Client: The target is a DUF4286 domain-containing protein from Bacteroidota: MLLYNVTFGVDKQIEQEWLLWMRENYIPAMMNTGTFISYKMYKVLTHEEEASVSYSVQCFAPSIEHVLQYLNEFAPKLVEAHRIRFKDQHVAFNTLLEEV

The starting nanobody, numbered sequentially along its chain, is: QVQLQESGGGLVQAGGSLRLSCAASGRDISGFVWGWYRQAPGKEREFVATILLNGTPYYADSVKGRFTISRDNAKNTVYLQMNSLKPEDTAVYYCAALDFAGGFAASYRPFNEFYWGQGTQVTVSS

In silico complex, binder last:
């Protein structure tokens, strides 16, 4: 079991619109790829900047092959859709984690 | 920009061995996840092996125990040692690199970019 985590930093001005779009569009599309078995989404409560908020989107995959498949086959389209919708109003970074 | 060039393919008898190499140029690859994929005629490209930044390898079940992936960061090169080759291993083999640790992502960059080599033919005769 691997955890593919994306931490999003978004402008406070778009937080509610972004959350709605994530829940209605991005997350369903991501799960429909069949590469993740579940997800969890958390608001980051510490180390926030005054003008932005941060969210952790944690996607659980059965294997490295599933993560690599997602990143190669599906992620470019989903990331582009997110970028077109929210342009300069966000940043993101990702990490790949294994339970110890 | 990362450029990948595979080498070491060829014709080999069943039971034989080959070692593929993939040399990278264009930038530092210390943050990359490397992999090998293959595509037989009329089939989809399939995963063969990957090696993480810390050197941990993963293999497809069909090649586990026969293939070994390794990396040499000083030479900017990844290798695939293929032993006990079977006719079913016949395919074009592609090197792939994924910039997974490409620093803090800006909003205009893809989170991750895959780079692909041009492929090298491996043919295993019975």
């Amino acid at each position: 079991m691997l955890l593919y985590n994306v931490t999003f930093g978004v402008d406070k001005q778009i937080e509610q619109e972004w959350l709605l779009w994530m829940r209605e569009n991005y997350i369903p599309a991501m799960m429909n790829t069949g590469t993740f078995i579940s997800y969890k989404m958390y608001k980051v409560l510490t180390h926030e900047e005054e003008a932005s908020v941060s969210y952790s989107v944690q996607c659980f995959a059965p294997s490295i092959e599933h993560v690599l498949q997602y990143l190669n086959e599906f992620a470019p389209k989903l990331v582009e859709a997110h970028r077109i919708r929210f342009k300069d109003q966000h940043v993101a970074f990702n990490t790949l984690l294994e339970e110890v | 920009q990362v450029q990948l060039q595979e080498s070491g393919g060829g014709l080999v008898q069943a039971g034989g061995s080959l070692r593929l190499s993939c040399a990278a140029s264009g930038r530092d690859i210390s943050g990359f996840v490397w992999g090998w994929y293959r595509q037989a005629p009329g089939k989809e490209r399939e995963f063969v092996a990957t090696i993480l930044l810390n050197g941990t390898p993963y293999y497809a079940d069909s090649v586990k125990g026969r293939f070994t992936i390794s990396r040499d960061n000083a030479k900017n090169t990844v290798y695939l040692q293929m032993n006990s080759l079977k006719p079913e291993d016949t395919a074009v083999y592609y090197c792939a690199a994924l910039d997974f640790a490409g620093g803090f992502a800006a909003s205009y960059r893809p989170f991750n970019e895959f780079y692909w080599g041009q492929g090298t033919q491996v043919t295993v005769s019975s």

Consultant: Every structure and outcome here is a computed prediction, and none comes from measurement.

Client: Describe the change in predicted affinity from the binder swaps L52→Y/F104→W.

Consultant: Predicted affinity falls, so the starting design remains the running best. Before the swaps, binder L52 in CDR2 grazes target I64, and F104 in CDR3 rests against target F93. Both side chains grow, which might crowd the interface, but the variant cannot be placed reliably enough to tell.

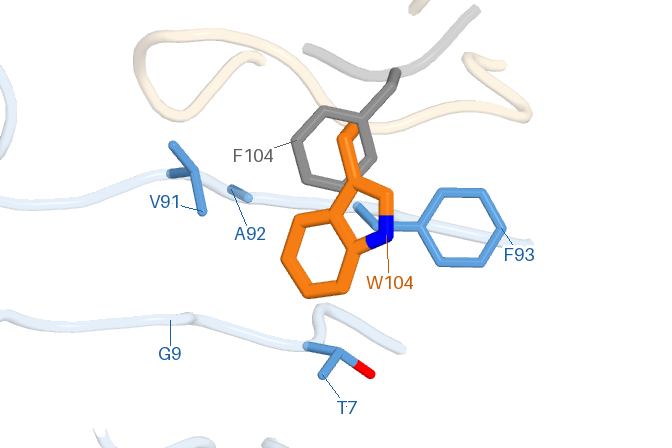
Binder F104→W is shown near target V91, A92 and F93, with the old side chain gray, the new one orange and target residues blue. Dashes in these pictures mark polar contacts in a single prediction; a bond that most other predictions lack is treated as absent in the text.

Client: Does Y58→V/F114→H make this binder stickier?

Consultant: No, it is predicted to be far less sticky. Binder Y58 in CDR2 originally meets target I64, while F114 in CDR3 lies against target L68, L71 and N72. Valine has less reach, and polar histidine may suit those leucines poorly, though there is no dependable pose to check this against.

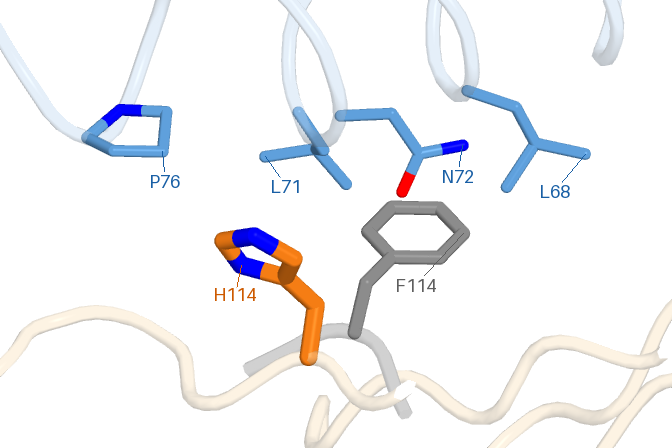
Binder F114→H is shown with target L68, L71, N72 and P76.

Client: Report the expected binding outcome of F100→W/Y108→T relative to the running best.

Consultant: Likely improved, and both CDR3 swaps carry forward. Binder W100 meets the same target residues as the phenylalanine: Y4, L71, N94, T95 and L96. Its larger ring may cover that patch more fully. Binder T108 gives up the tyrosine's contact with target D88, and this step cannot separate the two effects.

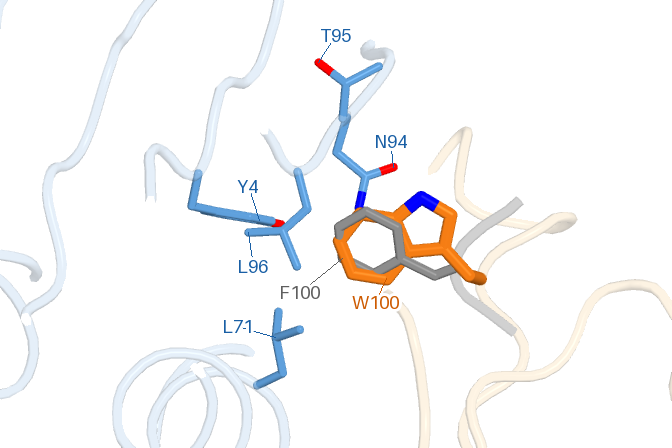
Binder F100→W is shown with target Y4, L71, N94, T95 and L96.

Client: How does predicted affinity change with W100→F/F111→P?

Consultant: It falls in the prediction. Binder F100 keeps the same target neighbours but offers them less surface. Also in CDR3, binder F111 leans on target V79, whereas the proline only brushes target E80. Either loss could matter.

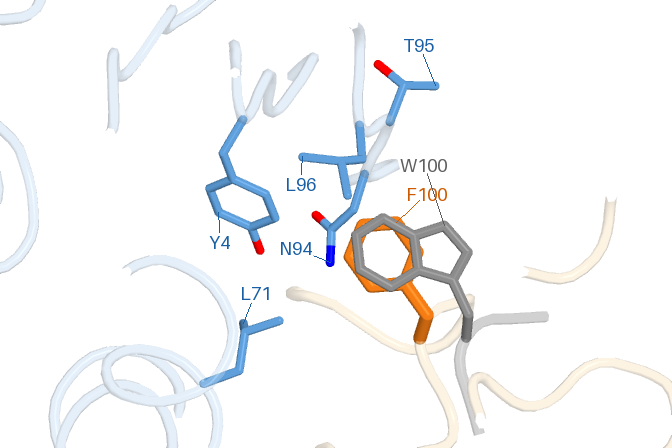
Binder W100→F appears beside target Y4, L71 and N94 to L96.

Client: Does T50→I/F114→L make it stickier?

Consultant: No, far less sticky by prediction. Binder T50 in CDR2 sits against target I64 and L68, and binder F114 also touches that leucine. Isoleucine may be too bulky, or leucine may be a poor substitute for a flat ring. The variant's placement is too uncertain to settle it.

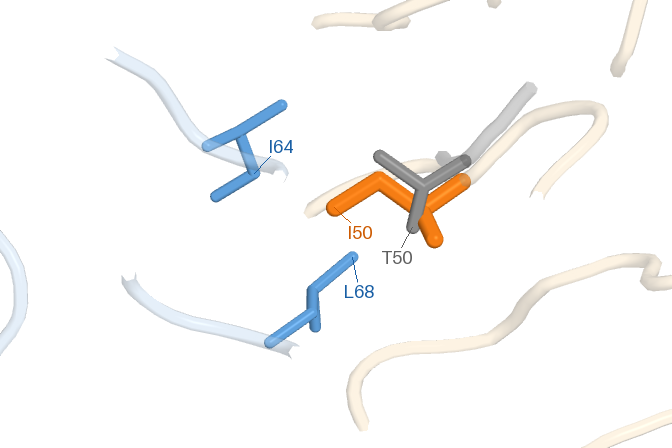
Binder T50→I is shown with target I64 and L68.

Client: What is the expected outcome of Y58→R/A106→K against the running best?

Consultant: Likely comparable, so neither is kept. Binder R58 retains the contact with target I64 and adds a salt bridge to target E98. In CDR3, K106 skims target H90 and V91, where alanine has no lasting contact. The cost of drawing charged groups out of water may offset the new pairing.

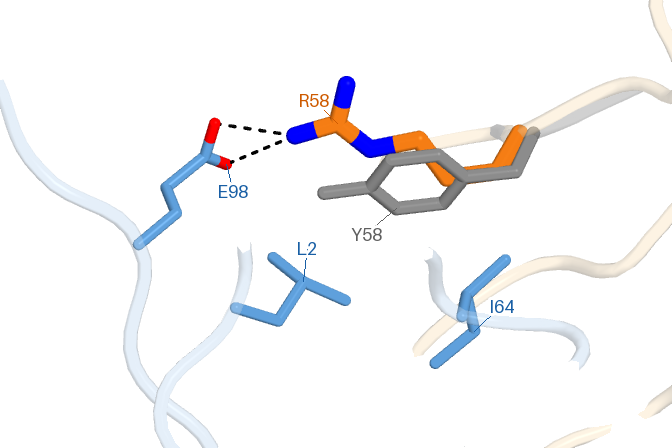
Binder Y58→R is shown with target L2, I64 and E98.

Client: Describe what I29→V/G103→R does to predicted affinity.

Consultant: Predicted affinity holds steady, and the running best stands. Binder position 29 in CDR1 makes no consistent target contact with either side chain. Position 103 in CDR3 only grazes target F93 and N94, as glycine or arginine. Both seem peripheral to the interface.

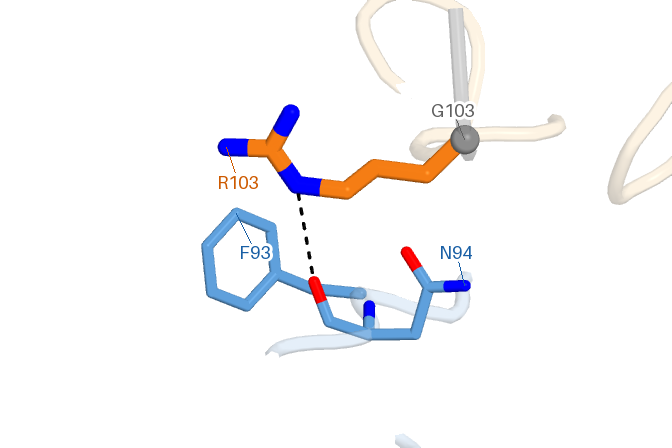
Binder G103→R is shown with target F93 and N94.

Client: Is the binder stickier with A106→S/F111→P?

Consultant: Yes, it is predicted to be stickier, and this becomes the running best. Binder P111 nestles against target P76, V79 and E80, where phenylalanine meets only V79. Binder S106 gains a faint touch on target R83. Proline's compact ring may fit this helix and stiffen the loop. It sits differently in the earlier pairing with W100→F, so any benefit probably depends on the rest of CDR3.

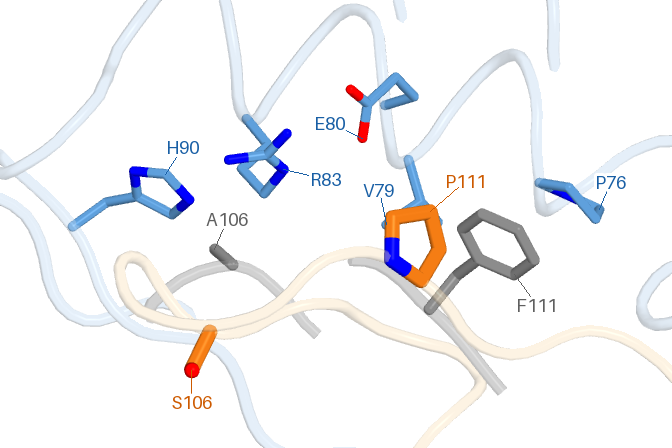
Binder A106→S/F111→P is shown with target P76, V79, E80, R83 and H90.

Client: Report the expected outcome of Y58→W/F114→M.

Consultant: Likely impaired relative to the running best. Binder W58 reaches beyond target I64 to L2 and E98. Elsewhere, binder F47 gains target L68, and binder S107 meets target H90 and hydrogen-bonds to its backbone. However, binder M114 keeps only target N72, losing L68 and L71. That lost hydrophobic cover plausibly outweighs the additions.

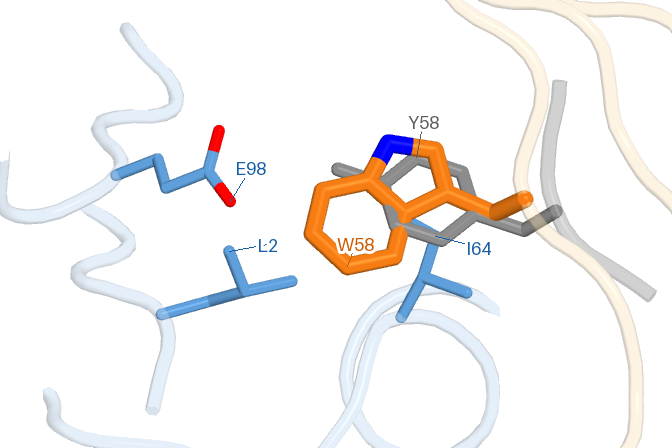
Binder Y58→W is shown with target L2, I64 and E98.

Client: What happens to predicted affinity with G103→D/A105→G?

Consultant: Predicted affinity stays level, and neither CDR3 swap is retained. Binder position 103 shifts its glancing contact from target N94 to A92 and F93. Binder G105 forms a backbone hydrogen bond to target H90, replacing alanine's light touches on target V79, H90 and A92. Glycine's flexibility might cancel that gain.

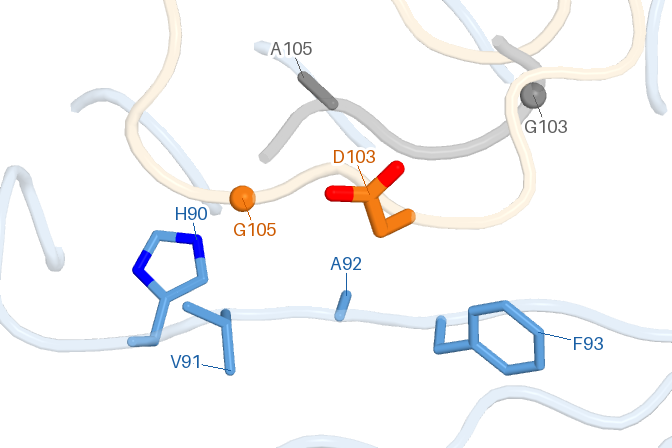
Binder G103→D/A105→G is shown near target H90 to F93, with the old binder overlaid on the new pose.

Client: Does W100→F/P111→F make it stickier?

Consultant: No, the prediction is less sticky. In the running best, binder W100 hydrogen-bonds to the backbone of target N94. Phenylalanine occupies the same patch but has no ring NH to donate. Binder F111 keeps target P76 and V79 while trading E80 for A75. Either reversal could contribute.

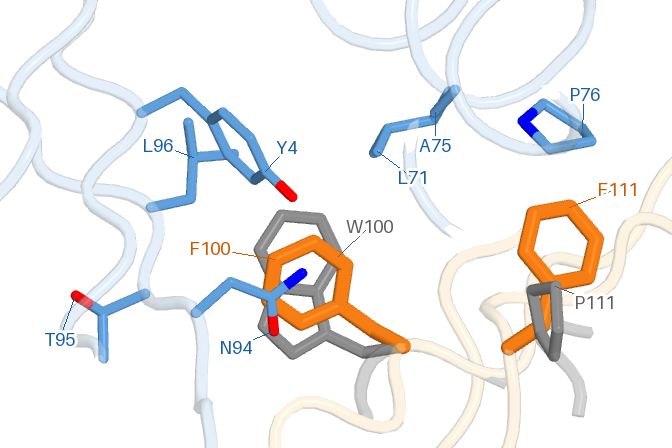
Binder W100→F/P111→F is shown with target Y4, L71, A75, P76 and N94 to L96.

Client: How is W100→F/A105→S expected to compare with the running best?

Consultant: Binding is likely impaired. Binder S105 stays in light contact with target H90 and A92 but leaves V79, while binder F100 again lacks the hydrogen bond to target N94. With binder P111 intact this time, suspicion falls more on losing the tryptophan.

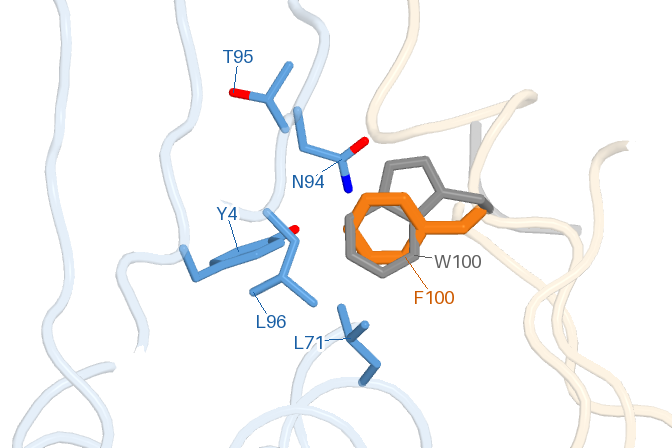
Binder W100→F is drawn among target Y4, L71, N94, T95 and L96.

Client: Describe the change in predicted affinity from W100→F/G103→R.

Consultant: Predicted affinity falls. Binder F100 loses both packing and hydrogen bonding with target N94. Binder R103 merely brushes target A92, F93 and N94, where glycine grazes N94. Since the earlier step containing G103→R is neutral, position 100 is the likelier cause.

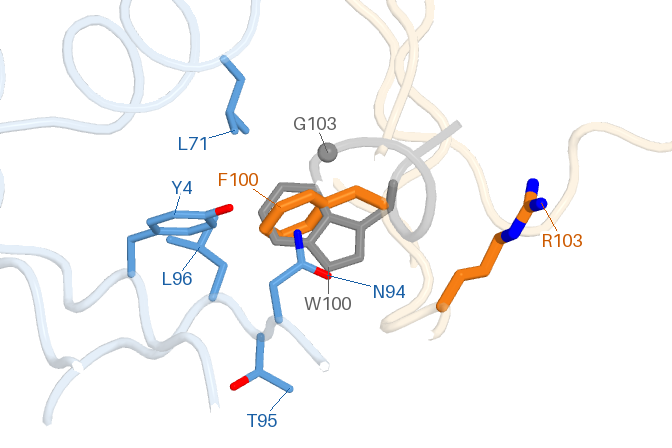
Binder W100→F/G103→R is shown with target Y4, L71 and N94 to L96.

Client: Does S106→M/F114→R make the binder stickier?

Consultant: No, it is modelled as less sticky. Binder R114 still meets target N72 and hydrogen-bonds to its backbone, but abandons target L68 and L71. A charged group is probably a poor replacement for a ring over leucines. Binder position 106 just exchanges a faint contact with target R83 for one with A92.

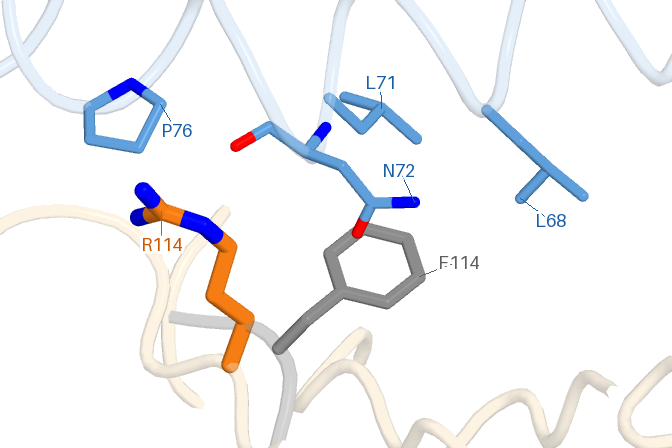
Binder F114→R is shown with target L68, L71, N72 and P76.

Client: Report the expected binding outcome of W34→M/F104→Y.

Consultant: Likely improved, and both swaps join the running best. Binder F104 rests on target A92, whereas Y104 also reaches target V6, F8 and V79 and hydrogen-bonds to target Y26. Its hydroxyl may anchor the ring among those hydrophobic side chains. Binder position 34 in CDR1 has no stable target contact before or after, though it could act indirectly through loop shape.

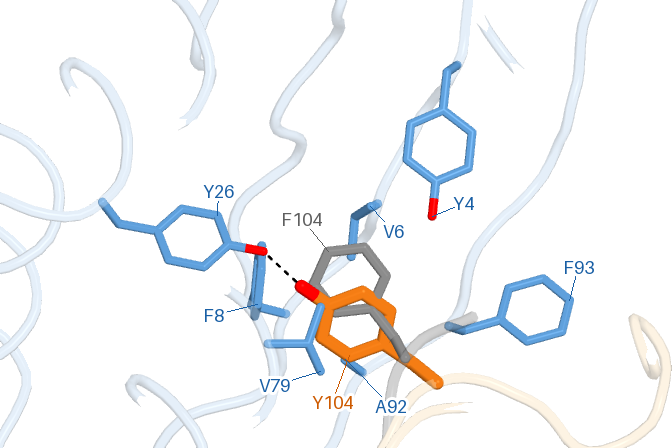
Binder F104→Y is shown with target V6, F8, Y26, V79 and A92.

Client: How does predicted affinity respond to W100→F/A105→S on this running best?

Consultant: Predicted affinity drops. Binder F100 loses target L71, and position 105 moves its light contacts from target V79 and R83 to V91 and A92. Binder Y104, though unchanged, loses target V6 and F8 and its hydrogen bond to target Y26. This suggests that the CDR3 contacts depend on one another.

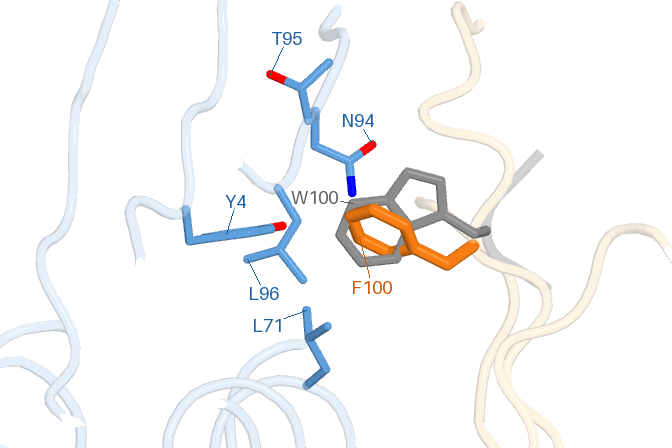
Binder W100→F is shown beside target Y4, L71, N94, T95 and L96.

Client: Which design comes out best overall?

Consultant: The one carrying W34→M/F100→W/F104→Y/A106→S/Y108→T/F111→P. It is predicted to bind far better than the start, with moderate confidence in the modelled interface. Its sequence is: QVQLQESGGGLVQAGGSLRLSCAASGRDISGFVMGWYRQAPGKEREFVATILLNGTPYYADSVKGRFTISRDNAKNTVYLQMNSLKPEDTAVYYCAALDWAGGYASSTRPPNEFYWGQGTQVTVSS

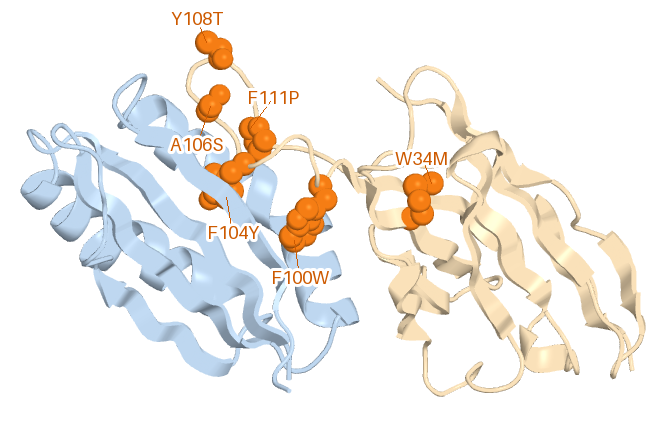
The whole final complex shows the target in pale blue and the binder in pale orange, with side chains that differ from the start as orange spheres.

Client: What does this target want from a binder?

Consultant: The predictions favor a CDR3 that lays rings over the target's largely hydrophobic strand and helix surfaces. That means tryptophan at binder position 100 against target Y4, L71 and N94 to L96, and tyrosine at 104 reaching target V6, F8 and Y26. Proline at binder 111 suits the target helix around V79, and phenylalanine at 114 covers target L68 and L71. Outside that loop, binder F47, T50 and Y58 support the interface around target I64, E65 and L68, with Y58 also hydrogen-bonding to target E98.

The predictions argue against shrinking binder W100 to phenylalanine or replacing F114 with histidine, leucine, methionine or arginine, as every step containing one of those swaps fares worse. Added charge at binder 58, 103 or 106 brings no evident gain, and new polar contacts do not appear to repay lost hydrophobic packing. Because the swaps all come in pairs, each preference for a single position remains an inference.